# Designing a minibinder against a plant dynein light chain

The target is a dynein light chain from Mesangiospermae.

Target sequence: MERQRSDNGRRNRQPKAKDSSQCRLQRASSLPPIARAPPPPPNELKLAAIAISLNVRLRSADMPLTMQERAIRRARALVDANQDKNKRPNPTQLAMCLKKEFDALYGPAWHCIVGKSFGSFVTHASGGFLYFSVDKLCFLLFKTEVQPVVKPPTSLRLKINNA

Starting minibinder, 78 residues: QKRLGKTLDDPENLAYYERRMIDLVEEVGKDAKIKKVTAKAYVNSNGQLVVTVTVETEDGDVYITQVIFNYNPEEDDQ

Predicted complex (target, then binder):
């Protein structure tokens, strides 16, 4: 998924809720057959195996493989913990937990959307995008750059609460 | 055995990735409730390796998933 960095390291990416078979059958745009197709990198094979063992589908990514592994393992664990308590997964709580863990591990600002079906289109920081499913539940996890607005007051005498 | 045949879609190369994928899933899933793993590989029209993996759990669930390995990005370069 890491093709080429765009300017400023930002990418516009729309996660697709389409059938995965359509994504698997993308037609090459009239290119000639590539000479020997290179073998997949070993780490990519292992990540795929991990996802498969967790019943996770990696649908789209711009993210280091180790971060992808952490995301899918955490999402699997969160989903399983709710099932063990004989409760339905709460998508908002799943999203909150995953977002908070990623903020803690990798710095803000992460965002997470969880649901069975949704349309979305987001702009994300380079290396900060993962769209995946755990069972039937879709997770959209992405990072934006946080710029603190650290601006001294404009020297306005708007200290209105001098009370 | 020479897995470096002529192309990725050579049957021996495909069988290698089927076996490799099964072994990896069994290895990383040792602590999971995985009972049986099978895999089938082919090369799609974009020249990408596609592996369809079927996992049966000890609970009797069967999961089928497909993984597409996109290692040829030339067509997506600007």
């Amino acid at each position: 998924m890491e093709r080429q960095r765009s300017d400023n390291g930002r990418r516009n990416r729309q996660p697709k809720a389409k059938d995965s078979s359509q994504c698997r059958l993308q037609r090459a745009s009239s290119l000639p057959p590539i000479a020997r197709a290179p073998p997949p990198p070993p780490n990519e094979l292992k990540l795929a195996a991990i996802a498969i063992s967790l019943n996770v589908r990696l649908r789209s990514a711009d993210m280091p493989l180790t971060m992808q592994e952490r995301a899918i393992r955490r999402a699997r664990a969160l989903v399983d913990a709710n099932q063990d308590k004989n409760k339905r997964p709460n998508p908002t709580q799943l999203a909150m937990c995953l977002k908070k863990e990623f903020d803690a591990l990798y710095g803000p600002a992460w965002h997470c959307i969880v649901g069975k079906s949704f349309g979305s289109f987001v702009t994300h920081a380079s290396g900060g995008f993962l769209y995946f499913s755990v069972d039937k539940l879709c997770f959209l996890l992405f990072k934006t750059e946080v710029q603190p607005v650290v601006k001294p007051p404009t020297s306005l005498r708007l200290k209105i609460n001098n009370a | 055995q020479k897995r470096l045949g002529k192309t990725l879609d050579d049957p021996e190369n495909l069988a290698y990735y089927e076996r490799r994928m099964i072994d990896l899933v069994e290895e990383v899933g040792k602590d999971a409730k995985i009972k049986k793993v099978t895999a089938k590989a082919y090369v799609n029209s974009n020249g990408q390796l596609v592996v369809t993996v079927t996992v049966e759990t000890e609970d009797g669930d069967v999961y089928i998933t497909q993984v597409i390995f996109n290692y040829n990005p030339e067509e997506d370069d600007q």

All structures and binding effects described here are computed rather than measured, so however reasonable they look, they remain predictions.

## The third strand and the loops

Step 1 makes two replacements in the starting binder, S45D and F69L, and computed binding goes down sharply. In the parent, meaning the best design so far, Phe69 lies on the third strand and rests against the target's Pro40, Glu44, Leu45 and Ala48, where a loop meets a helix. Binder Ser45, in a loop, has no lasting contact. The variant cannot be placed reliably on the target. Leucine may be too small to cover the surface that the ring spans, but the new charge at position 45 could also contribute.

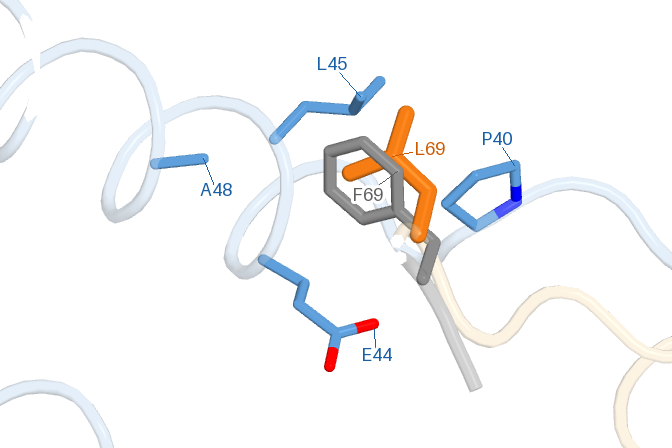
F69L beside target Pro40, Glu44, Leu45 and Ala48, with the old side chain in gray, the new one in orange and target residues in blue. Throughout, dashed lines are the polar contacts of just the one model drawn; the text counts only contacts that most of the models share.

Step 2 combines K6E with V67F, and the variant ranks far lower than the parent. Val67, on the binder's third strand, meets Ala48 and Ile52 of the target helix. Phe67 keeps these partners and adds Ala51, but the binder adopts a different pose. In a binder loop, Glu6 grazes target Arg36, whereas Lys6 had no regular partner. The larger ring may force the strand to sit differently against the helix, although the two replacements are not tested separately.

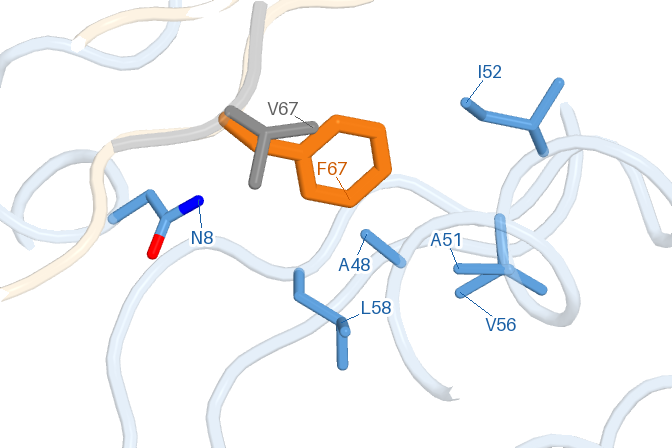
V67F with target Ala48, Ala51, Ile52, Val56 and Leu58.

Step 3 tries N46P alone, and predicted binding is much weaker. The binder's Asn46 is a loop residue with no persistent target contact, yet the proline variant has no dependable binding pose. Lost contacts therefore do not explain the result. Proline restricts the backbone and removes its amide hydrogen, so it may distort the loop leading into the second strand.

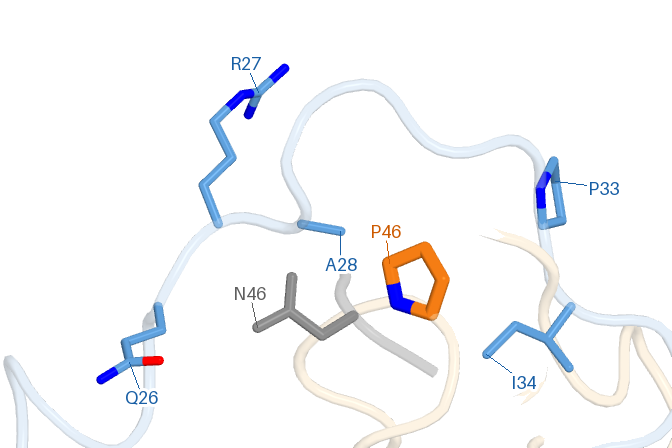
N46P with target Gln26, Arg27, Ala28, Pro33 and Ile34.

## The binder helix

Step 4 introduces R20Q and L24T, a pair that underperforms in silico. Both sit on the binder helix. Position 20 only brushes target Leu45, whether it holds arginine or glutamine. Leu24 lies against Leu45, and Thr24 meets both Leu45 and Ala49, but the pose shifts and the binder's Leu49 loses its contact with target Pro40. Threonine is more polar than leucine and less suited to a helix, which may matter here, as may the loss of the arginine. The starting design remains the parent.

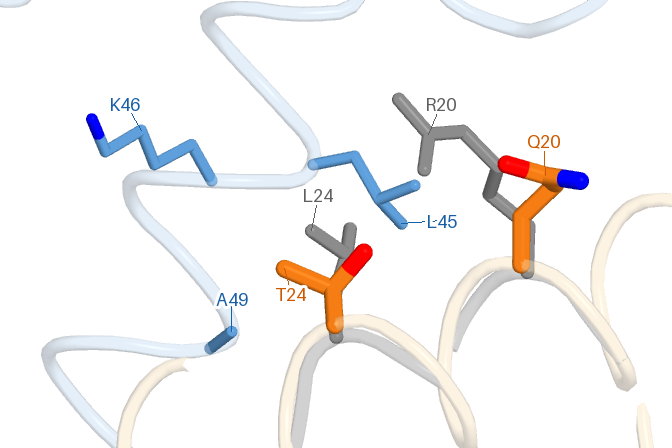
R20Q and L24T with target Leu45, Lys46 and Ala49.

## The end of the target helix

Step 5 makes the single replacement T65Q, and computed binding goes up. On the binder's third strand, Thr65 touches only target Ile52. With a shift in pose, Gln65 retains that contact, lies against Arg57 and forms a hydrogen bond to the backbone of Val56, in the target strand just beyond the helix. The likely advantage is reach: glutamine's methylene groups can stay beside the nonpolar isoleucine while its amide extends to a polar backbone group. This variant becomes the parent.

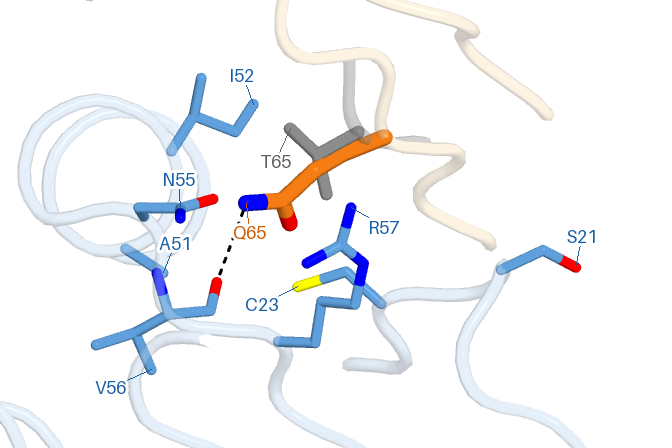
T65Q with target Ala51, Ile52, Asn55, Val56 and Arg57.

Step 6 pairs G5E with Q65T and is expected to hurt binding badly. Binder position 5, in a loop, makes no stable contact as either glycine or glutamate. Restoring Thr65 preserves the contact with target Ile52 but gives up Arg57 and the hydrogen bond to Val56. Since step 5 compares threonine and glutamine directly, the reversal probably accounts for at least part of the loss. The parent keeps Gln65.

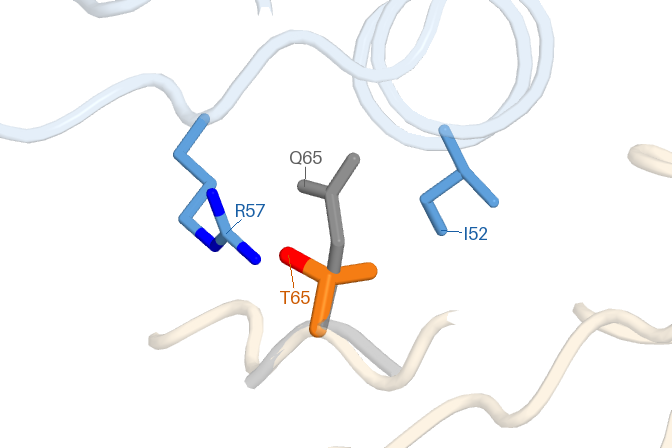
Q65T with target Ile52 and Arg57.

## The binder's tails and nonpolar face

In step 7, E74D leaves predicted binding about the same. Position 74 belongs to the binder's C-terminal tail, and although the pose shifts, neither residue holds on to the target. The replacement keeps the negative charge and shortens the side chain by a methylene group, a difference that seems to matter little away from the interface. It is not carried forward.

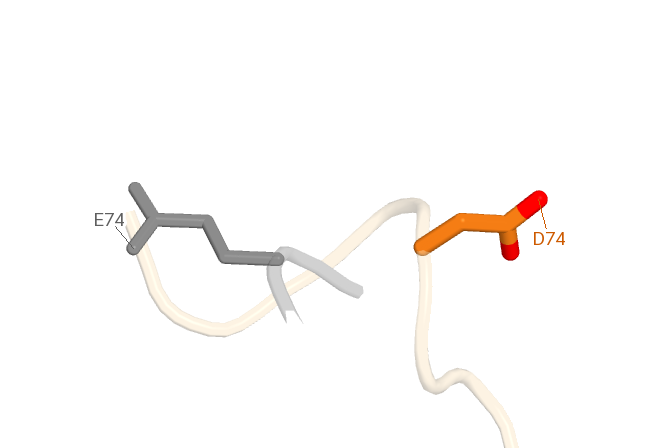
E74D, with no target residue near enough to be drawn.

Step 8 tests F69K, which ranks far lower than the parent. The binder loses the ring that covered target Pro40, Glu44, Leu45 and Ala48, and no reliable pose emerges. Lysine could in principle pair with Glu44, but the rest of this patch is nonpolar, and burying a charge there is likely to be costly. This replacement isolates position 69 and, in agreement with step 1, suggests that the patch favors a broad hydrophobic side chain.

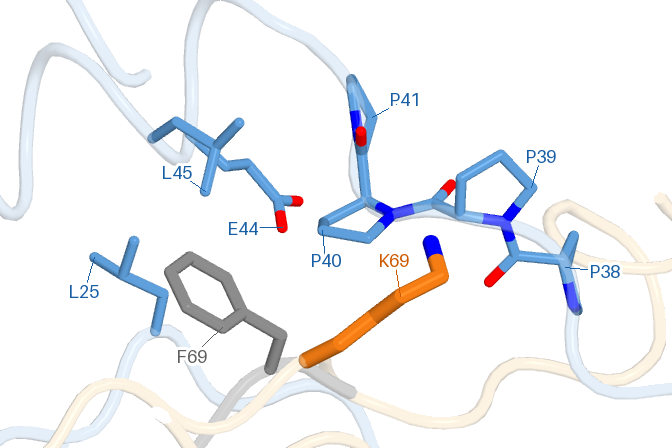
F69K with target Pro38 to Pro41, Glu44 and Leu45.

With M21Y in step 9, computed binding goes down steeply. Met21 extends from the binder helix onto target Ala49, whereas the tyrosine variant has no well-defined position on the target. An alanine lets a neighboring helix approach closely, and flexible methionine can adapt to the narrow space between them. A rigid ring tipped with a hydroxyl group is probably harder to accommodate.

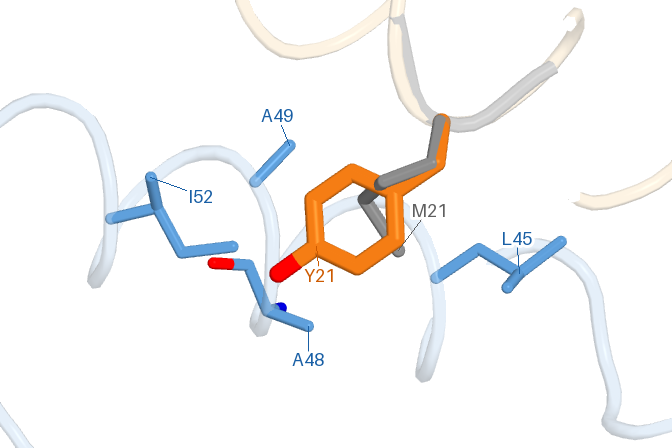
M21Y with target Leu45, Ala48, Ala49 and Ile52.

Step 10 brings together R3F and T7R, and the variant ranks about level with the parent. Both lie in the binder's N-terminal loop. Arg3 has no consistent partner, while Phe3 settles against target Pro39 in a shifted pose. Meanwhile, the contact between binder Thr7 and target Ala35 gives way to a glancing approach of Arg7 to Ile34 and Ala35. Aromatic rings often sit well on proline, so a gain may offset a loss, or both changes may be unimportant. The parent is unchanged.

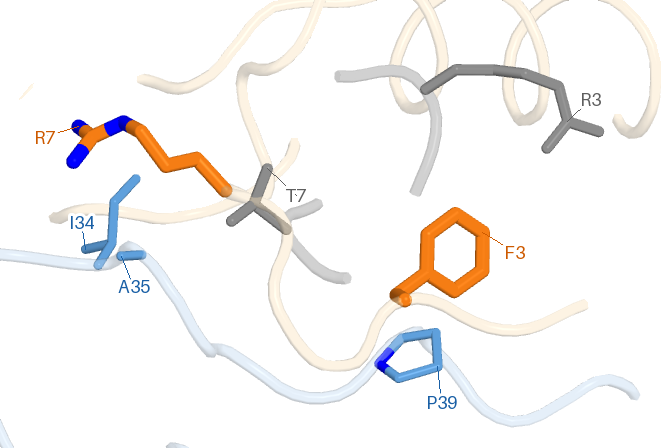
R3F and T7R with target Ile34, Ala35 and Pro39.

Step 11 combines L8W and Q65I, and the design underperforms by a wide margin in silico. In the parent, loop residue Leu8 touches target Ala37, and Gln65 engages Ile52, Val56 and Arg57. The variant's pose is too uncertain for new contacts to be assigned. Isoleucine cannot make glutamine's side-chain hydrogen bond, and tryptophan may crowd the target loop. Either replacement, or both, could be responsible.

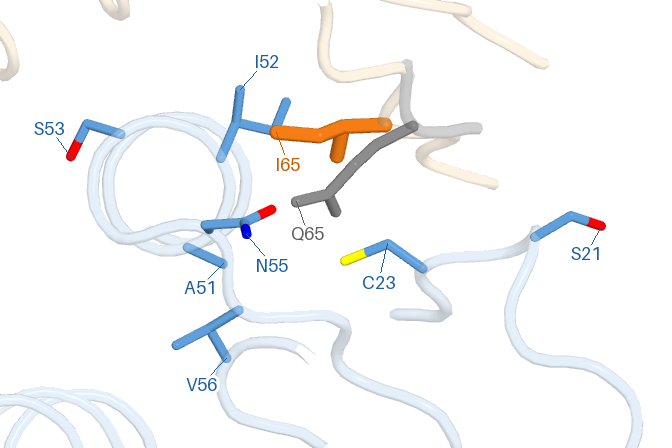
Q65I with target Ala51, Ile52, Ser53, Asn55 and Val56.

Step 12 introduces Y71D and D76P, with little change in computed binding. In the binder's tail, Tyr71 rests on target Pro38, a contact that Asp71 lacks. Asp76 skims the same proline, whereas Pro76 lightly touches the target's Arg3 and Arg13. As the pose shifts, binder Tyr63 and Asn70 gain hydrogen bonds to the target backbone at Ile52 and Pro38, respectively. These may compensate for the lost ring contact. Neither replacement is kept.

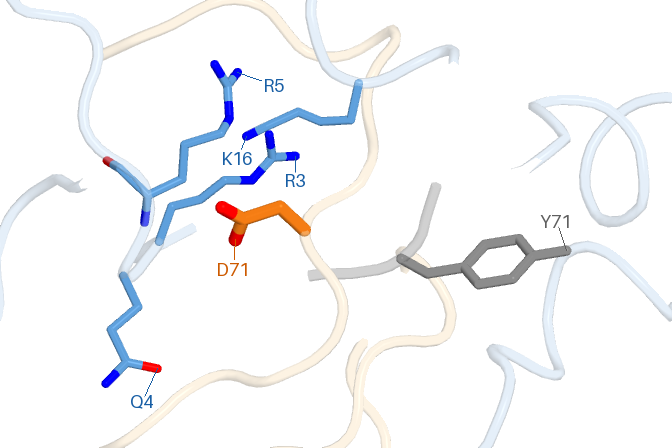
Y71D with target Arg3, Gln4, Arg5 and Lys16.

## Where the helices meet

The replacements in step 13, V28L and Q66N, are expected neither to help nor to hurt. On the binder helix, Leu28 meets target Ala49 and Ile50 just as Val28 does, and a shift in pose brings binder Leu24 against Ala49. Position 66, on the third strand, stays out of steady contact before and after. Position 28 thus appears to have room for a somewhat larger aliphatic group without clearly benefiting from it, and the parent is retained.

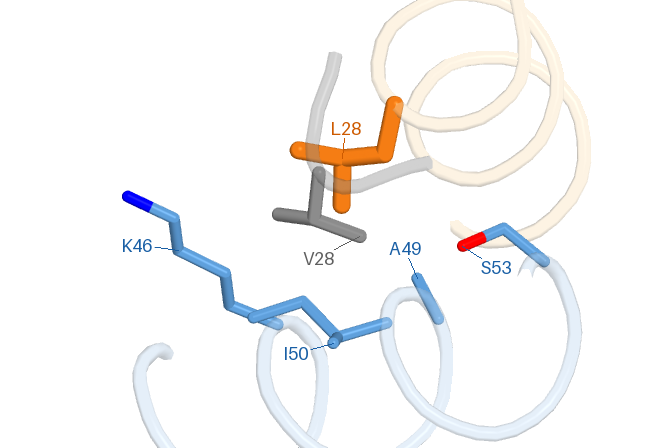
V28L with target Lys46, Ala49, Ile50 and Ser53.

Step 14 tries M21I, which performs about as well as the parent in silico. The binder's Ile21 keeps methionine's contact with target Ala49 and, in a shifted pose, also reaches Leu45. Taken with step 9, this suggests that the site accepts a medium-sized nonpolar side chain, branched or unbranched, more readily than a bulky tyrosine. The added contact brings no evident advantage, and Met21 stays.

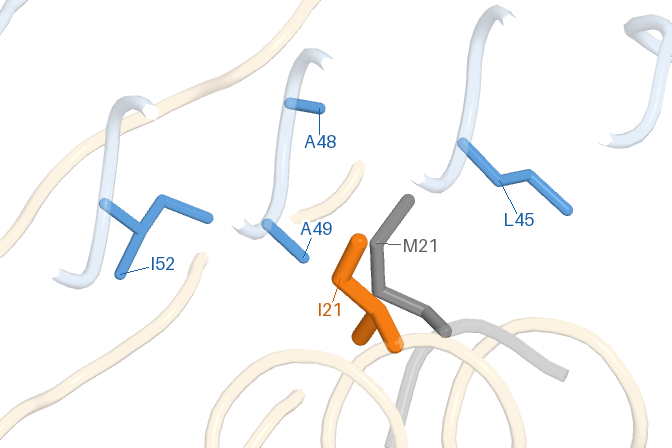
M21I with target Leu45, Ala48, Ala49 and Ile52.

## The third strand beside target Asn55 to Arg57

Step 15 makes the replacement Q65F, and predicted binding is far weaker. The parent's Gln65 contacts target Ile52 and Arg57 and bonds to the Val56 backbone, but the phenylalanine variant finds no trustworthy pose. A ring might suit Ile52, yet it is bulky and cannot replace the amide's hydrogen bond. Designs with threonine, isoleucine or phenylalanine here all rank below the glutamine parent, consistent with a need for both length and a polar tip.

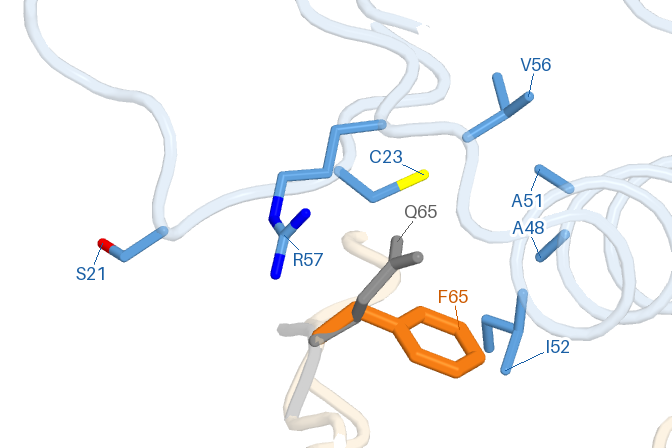
Q65F with target Ala48, Ala51, Ile52, Val56 and Arg57.

Step 16 pairs R3F with Y63R, and the variant outperforms the parent in silico. On the binder's third strand, Arg63 lies against target Asn55, as Tyr63 did. The pose shifts, and binder position 3 has no sustained contact as either arginine or phenylalanine, so these contacts do not explain the gain. Arginine's flexible, polar side chain may suit the surroundings of Asn55. Step 10 hints that R3F does little, but there it accompanies T7R, so neither replacement is isolated. Both are kept.

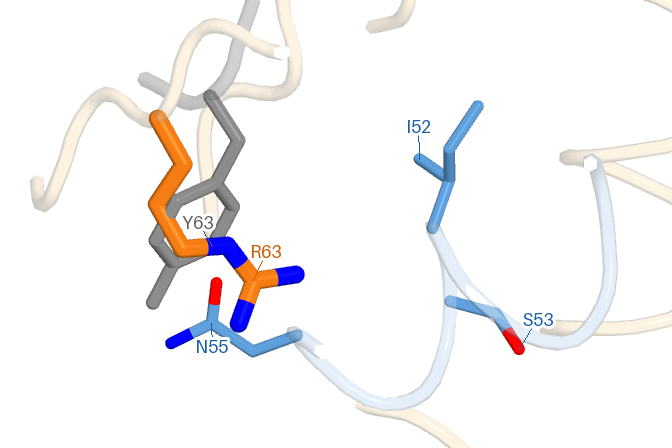
Y63R with target Ile52, Ser53 and Asn55.

## The interface as a whole

The best design is that of step 16. It carries R3F, Y63R and T65Q, and its predicted binding is far stronger than that of the starting design, with a confidently modelled interface.

Final sequence: QKFLGKTLDDPENLAYYERRMIDLVEEVGKDAKIKKVTAKAYVNSNGQLVVTVTVETEDGDVRIQQVIFNYNPEEDDQ

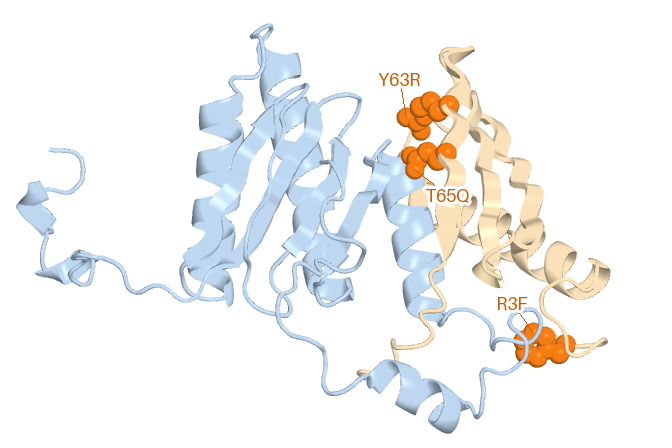
The final complex, with the target in pale blue, the binder in pale orange and the side chains changed by R3F, Y63R and T65Q as orange spheres.

The predictions favor a binder that covers the target's helix from Glu44 to Ile52, and the prolines before it, with a largely nonpolar surface. From the binder helix, Tyr17 covers target Pro39, Pro40 and Leu45, while Met21, Leu24, Val25 and Val28 line the stretch from Leu45 to Ile52. Medium-sized hydrophobic residues suit this row, with isoleucine tolerated at 21 and leucine at 28. From the binder strands, Leu49 meets target Pro40, the compact Val53 and Val67 meet Ile52, and the aromatic Phe69 spans the junction of loop and helix.

Beyond the target helix, the predictions favor polar groups with reach. The best-supported choice is glutamine at binder position 65, hydrogen-bonded to the backbone of target Val56. Beside it, binder Arg63 rests on Asn55 and the backbone of Ile64 bonds to Arg57. At the other end of the site, binder Leu8 and target Ala35 share a backbone hydrogen bond.

The clearest things to avoid in the binder are lysine at 69, tyrosine at 21, proline at 46, and a short or nonpolar side chain at 65. Leucine at 69, phenylalanine at 67 and threonine at 24 are also suspect, though each is tested only alongside another replacement.